# A nanobody against the bacterial ribonuclease VapC

The surface of VapC covered by this nanobody is a patch of helix, loop and strand, rich in lysine and arginine. Such side chains offer positively charged tips for salt bridges and hydrogen bonds, and long stems for nonpolar contact. All structures and binding outcomes described here were predicted by computer, not measured.

Target sequence: MIYYLDSSALVKRYAAESGSDRVMALVEGDQKIAVSWLAVPETLSAVARRAKGGAISTADLASIRGQLNRDMQRFMLVDVCGAPVYGIETLIARHALRGADSIHLSTALWLRKATKSTVVLVASDNELLAAARVERLKTLNPSEERKGFEALPG

Starting nanobody: EVQLLESGGGLVQPGGSLRLSCAASGRAVDDLIMAWFRQAPGKERELVSEIFYDGVTSYADSVKGRFTISRDNSKNTLYLQMNSLKPEDTAVYYCNAHDNSGPSAKDYWGQGTLVTVSS

The two are predicted to dock like this:
């Protein structure tokens, strides 16, 4: 089983907000974690904006950058080109997704096909989660209490 | 190419139990994402439960704790154990196989089996 984190889910590891405790349990456990390379600049941008707004100190920003680098060395990082993004036009037509969400969904679907493993899309956006369920992905919303179709560690 | 045949439906009193079976042919049940859907009169078909490649399962909130999906790879058969049945569980239950090995995903459906929960 592989947990694919979209950018909104990945940010929760580095910046405290609703659902951070569940994302931390996933990434600090023995679970296989996958992300798109798109999530790296999106996460860095989100953290940088919070630091510029005063919500993250210079010392905390340096610590977060270090942790992100360590995580990238052990996560499955999927390129934003070639097979992972094939079929995006069809997904956008079916689900009316924003560009970044379509990359996350397409990448998770490709990962399931390439590995023939259960892939859990970890995301907070209800439209992305609904689209993933139609595409027969298992889903987890870290901001919600545990409910039926959610996959959780342990 | 994939054929699915449901059985085990019937009339049962509230609180009763039924076990649905889906015999598959053409592909192995552990090589597909297998599921049960149901359709109540006047409603859209809804997902009830799934079992994924590595045996991970999922349930709709309305059936969690009462229904159990399973498969027997040696018999190439999918099951749904339904306990503590309620009148709102009355529906035609469909076996589904989702195949994403080709360029496009394909769904295969059985003909359905009727479950009626009534006093």

Numbering runs sequentially along each chain, not by an antibody scheme. At the start, the binder's E50 and D107 formed salt bridges with target R136, and its D31 formed one with K116. The CDR2 loop lay across the target's stretch from K116 to T118 and its strand residue K138. Each variant was made from the best design so far and compared with it.

## S to L at position 58

Changing S to L at position 58, in CDR2, lowered computed binding. The serine had hydrogen-bonded to target K138 and rested against F149. Leucine kept only the F149 contact, suggesting that extra nonpolar surface could not replace a polar partner for the lysine.

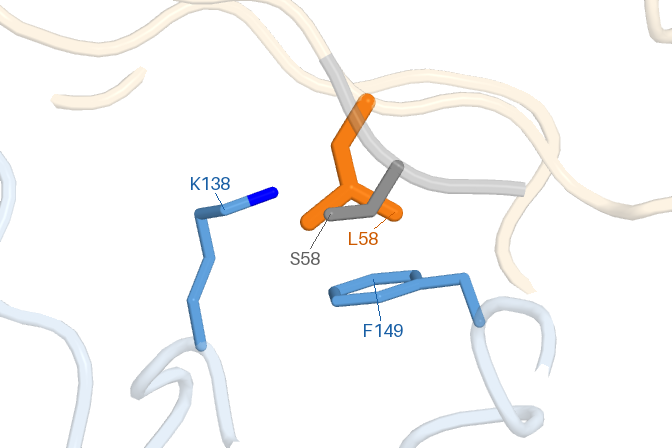
S to L at position 58 beside target K138 and F149, with the old side chain gray, the new one orange and target residues blue. These views use one predicted model apiece and draw its polar contacts as dashes; a bond that most other predictions lack is treated as absent in the text.

## D to E at position 31 and Y to E at position 53

With these changes in CDR1 and CDR2, the variant ranked far lower and could not be placed reliably on the target. Binder D31 had paired with target K116, while Y53 lay against R112, K116 and S117. Losing the broad ring or lengthening the acid could each have been responsible.

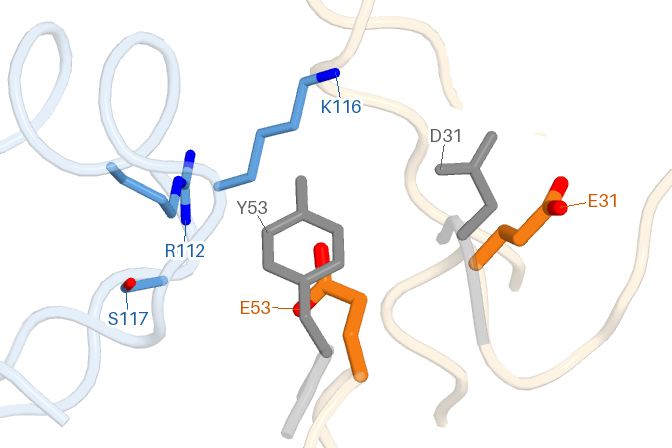
Y to E at position 53 and D to E at position 31, with target R112, K116 and S117.

## F to W at position 52 and D to N at position 107

This pair, in CDR2 and CDR3, came out behind in the prediction. Binder F52 had covered target T118 and K138, and D107 had bridged to R136. The nanobody now docked differently, with W52 against target R22, L26 and L140, and N107 against R146. Neutralizing the acid may have loosened the original site, though the larger ring could have contributed.

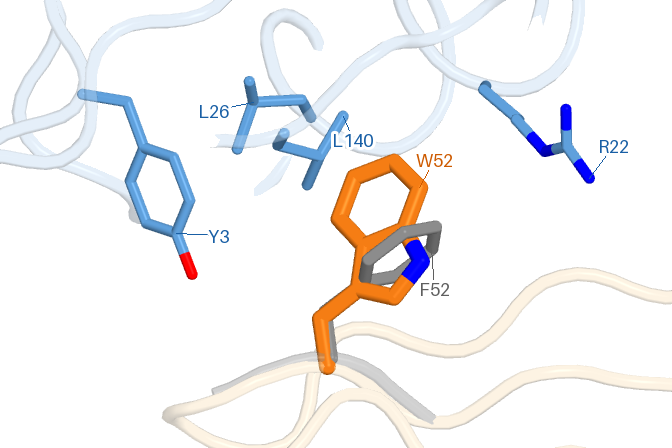
F to W at position 52 with target Y3, R22, L26 and L140, the old binder overlaid on the new pose.

## S to K at position 58

Lysine at position 58 sent computed binding sharply down, leaving no trustworthy docking. It put a positive charge where serine had hydrogen-bonded to target K138, so repulsion is a likely explanation.

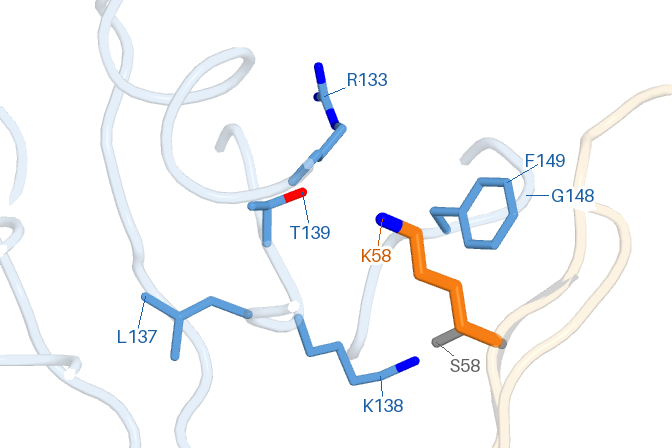
S to K at position 58 near target K138 and F149, the variant overlaid on the earlier pose.

## S to I at position 58

The isoleucine variant scored below the best design so far. It touched target K138 but could not hydrogen-bond to it, and the F149 contact disappeared. Binder Y53 also lost touch with target R112. As with leucine, a hydrocarbon seemed a poor partner for the lysine's charged tip.

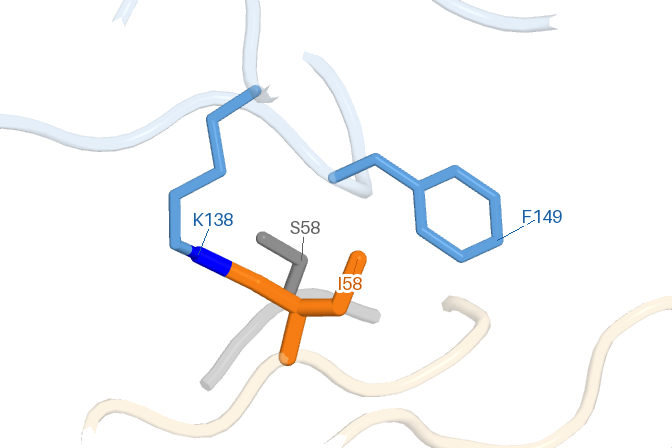
S to I at position 58 with target K138 and F149.

## S to D at position 58

Aspartate at position 58 raised computed binding, and this variant became the best design so far. The hydrogen bond to target K138 became a salt bridge, and the F149 contact remained. Elsewhere, binder E46 reached target A151, and binder D61 met G148 and made a backbone hydrogen bond with F149, while E50 lay less closely against R136. Charge complementarity with K138 would explain the order of all the residues tried here.

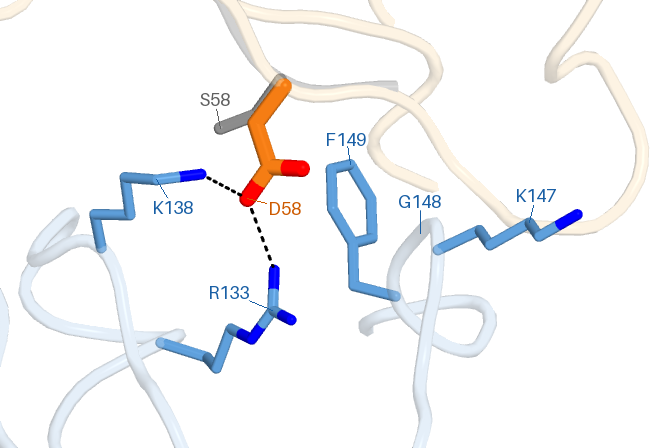
S to D at position 58 with target R133, K138, K147, G148 and F149.

## D to E at position 54 and S to D at position 104

Together these changes were predicted to stabilize the complex, and both were carried forward. In CDR2, D54 had hydrogen-bonded to target T118. The longer glutamate kept that bond, added one to the T118 backbone and settled against S117 and T118. Binder E50 also regained its close fit with target R136.

Position 104, in CDR3, had no lasting target contact before or after. The glutamate's reach is the more visible explanation, but added negative charge near a basic surface may also have helped.

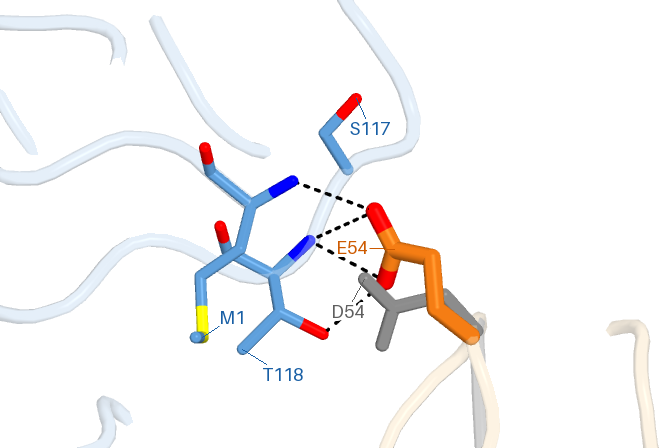
D to E at position 54 with target M1, S117 and T118.

## D to L at position 58

Replacing the aspartate with leucine ranked lower. The salt bridge to target K138 and the contact with F149 were gone, and the nanobody adopted another pose, with L58 against target D21 and R22. This suggests that the acid helped hold the binder at its site.

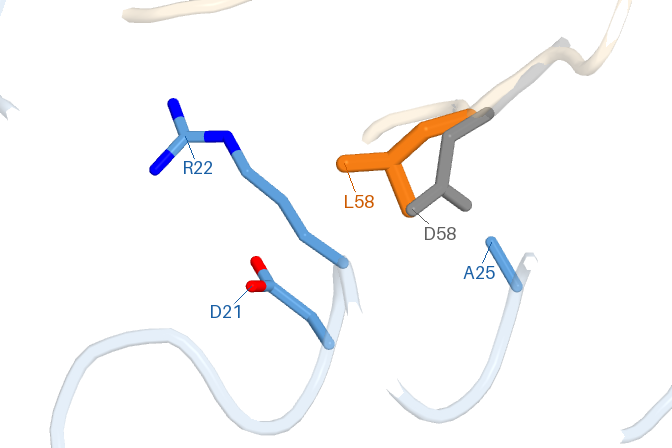
D to L at position 58 with target D21, R22 and A25, the old binder overlaid on the new pose.

## Y to F at position 53 and E to V at position 54

These neighboring CDR2 changes came out far behind in the prediction, with no dependable pose. Binder Y53 had rested on target R112, K116 and S117, and E54 had hydrogen-bonded to T118. Phenylalanine lacks the hydroxyl, and valine's side chain cannot form hydrogen bonds. Losing the T118 bonds is a plausible cause, though it was not tested alone.

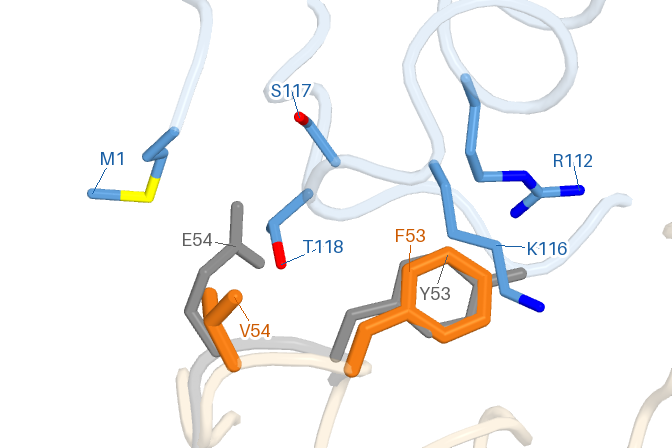
Y to F at position 53 and E to V at position 54 near target K116, S117 and T118, the variant overlaid on the earlier pose.

## Y to Q at position 59 and N to V at position 100

This variant scored above the best design so far and replaced it. In CDR2, Y59 had made a backbone hydrogen bond with target F149, whereas glutamine held no steady contact. In CDR3, N100 had hydrogen-bonded to target R112, whereas valine only grazed R112 and K113. Binder Y53 also lost its R112 contact. These losses do not explain the gain.

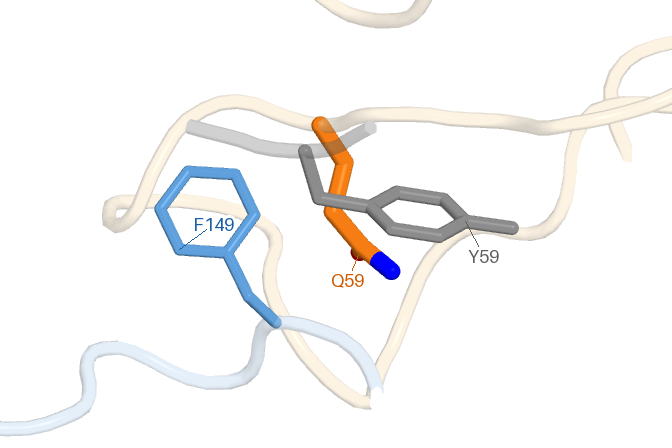
Y to Q at position 59 with target F149.

## V to G at position 56 and H to E at position 98

Computed binding fell steeply with this pair, and the docking became uncertain. In CDR2, V56 had sat against target M1 and K138, and in CDR3, H98 had leaned on R136. Glycine removed a nonpolar side chain and probably loosened the loop. Glutamate could attract the arginine but lay near target E135. Either change may have done the damage.

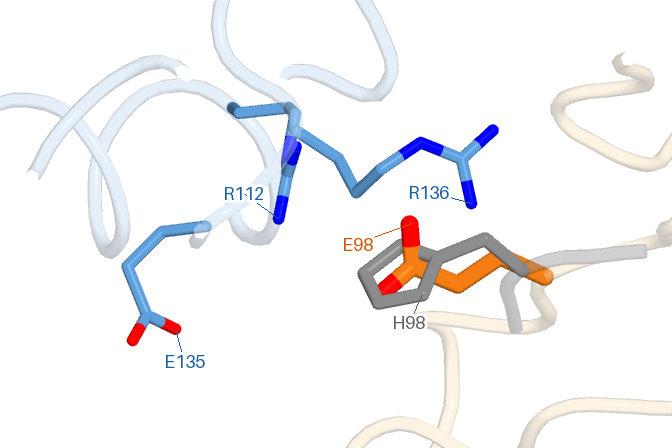
H to E at position 98 with target R112, E135 and R136.

## I to V at position 33 and F to W at position 52

The variant with both changes ranked lower. In CDR1, I33 had contacted target R112, but the shorter valine merely brushed R136. Tryptophan kept the phenylalanine's contacts with target T118, L137 and K138 and added a hydrogen bond to the R136 backbone, while binder Y53 regained R112. The larger ring could therefore fit the modelled site. The shortened side chain at 33 may explain the drop, although both variants carrying W52 lost ground.

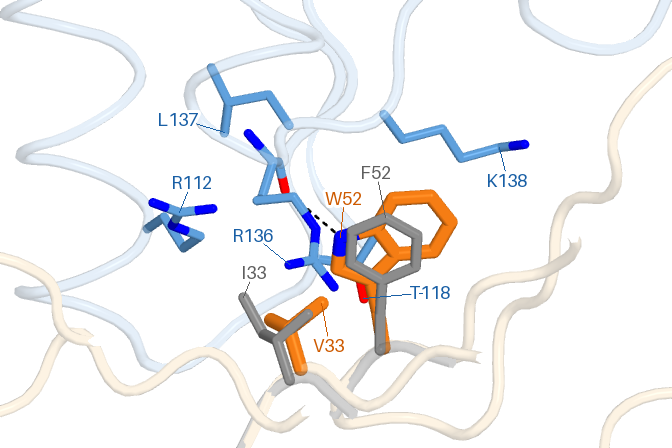
F to W at position 52 and I to V at position 33, with target R112, T118, R136, L137 and K138.

## V to W at position 56 and N to R at position 96

These changes were predicted to destabilize the complex greatly, and no convincing pose emerged. Tryptophan may have been too bulky for the valine's place against target M1 and K138. In CDR3, N96 had hydrogen-bonded to target R136, which an arginine would be expected to repel.

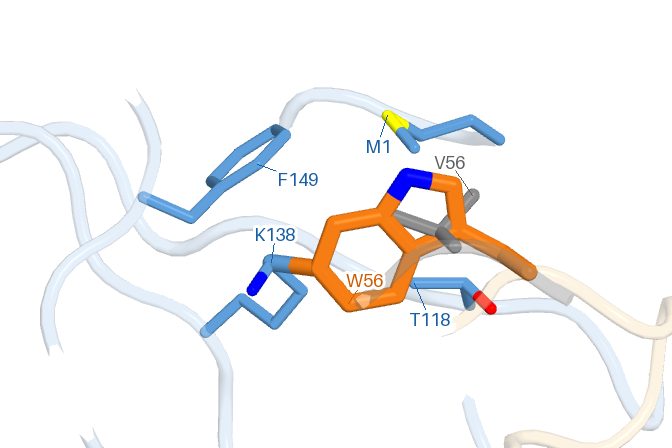
V to W at position 56 with target M1, T118, K138 and F149.

## F to I at position 52 and S to D at position 101

This pair scored far below the best design so far. The pose shifted, and I52 met target R112 in place of T118, L137 and K138. Binder E54 and V56 lost their close contacts with T118 and K138, respectively. In CDR3, S101 had lightly touched target K113, and aspartate found no steady partner. The ring at 52 may have been seating CDR2, though its removal was not isolated.

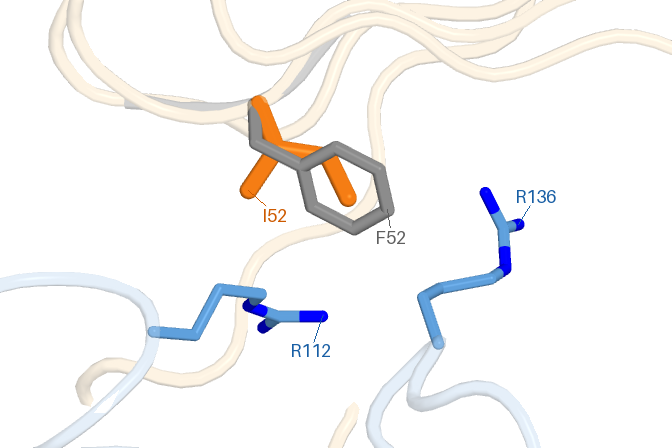
F to I at position 52 with target R112 and R136, the old binder overlaid on the new pose.

## Y to S at position 53 and N to W at position 96

With these changes the variant ranked much lower, and its placement was unreliable. Serine was probably too small to cover target K116 and S117 as tyrosine had. Tryptophan put a large ring where asparagine had hydrogen-bonded to target R136, possibly crowding it.

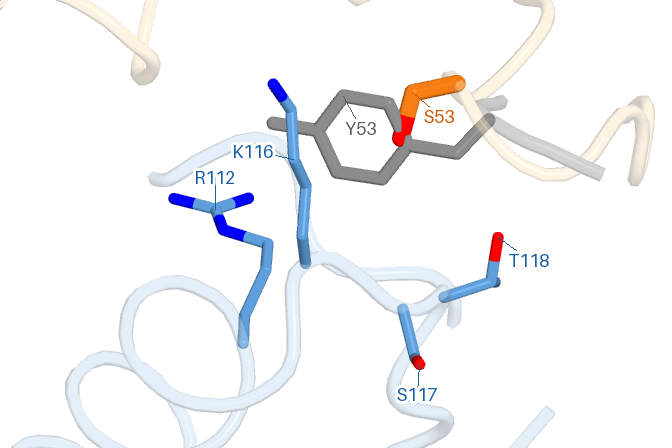
Y to S at position 53 with target R112, K116, S117 and T118, the variant overlaid on the earlier pose.

## The final design

The best design overall carried five changes: D to E at position 54, S to D at 58, Y to Q at 59, N to V at 100 and S to D at 104. It ranked far above the start, with a confidently predicted interface.

Final nanobody: EVQLLESGGGLVQPGGSLRLSCAASGRAVDDLIMAWFRQAPGKERELVSEIFYEGVTDQADSVKGRFTISRDNSKNTLYLQMNSLKPEDTAVYYCNAHDVSGPDAKDYWGQGTLVTVSS

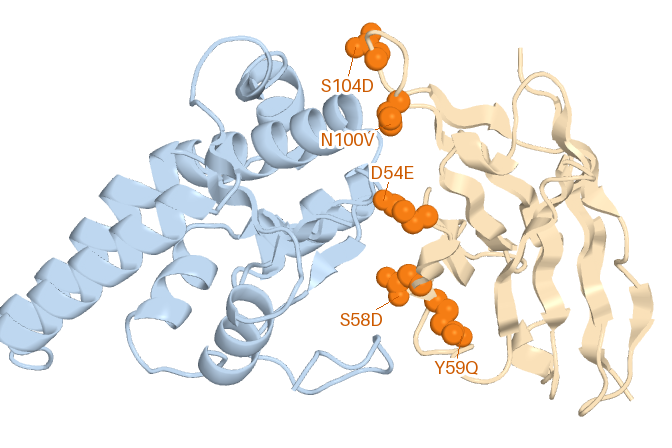
The final complex, with the target pale blue, the binder pale orange and side chains that differ from the start as orange spheres.

## What this target wants from a binder

The predictions favor well-placed acids. The clearest case is aspartate at binder position 58, facing target K138, where nonpolar residues did worse and lysine far worse. They also favor glutamate at 54, reaching target T118 and the M1 backbone, though it arrived with a second change.

Target R136 stayed surrounded by binder E50 and D107 as salt-bridge partners, N96 as a hydrogen-bond partner, and the rings of F37 and H98. Binder D31 paired with target K116. Shape contact came from aromatic rings at binder 52 and 53, isoleucine at 33 and a compact valine at 56.

The predictions argue against positive charge facing target K138 or R136, losing the rings at 52 and 53, and large size changes at 56 or 96. Apart from position 58, these warnings rest on paired changes. Negative charge alone was no guarantee, since variants with new acids at 53, 98 or 101 all ranked far lower.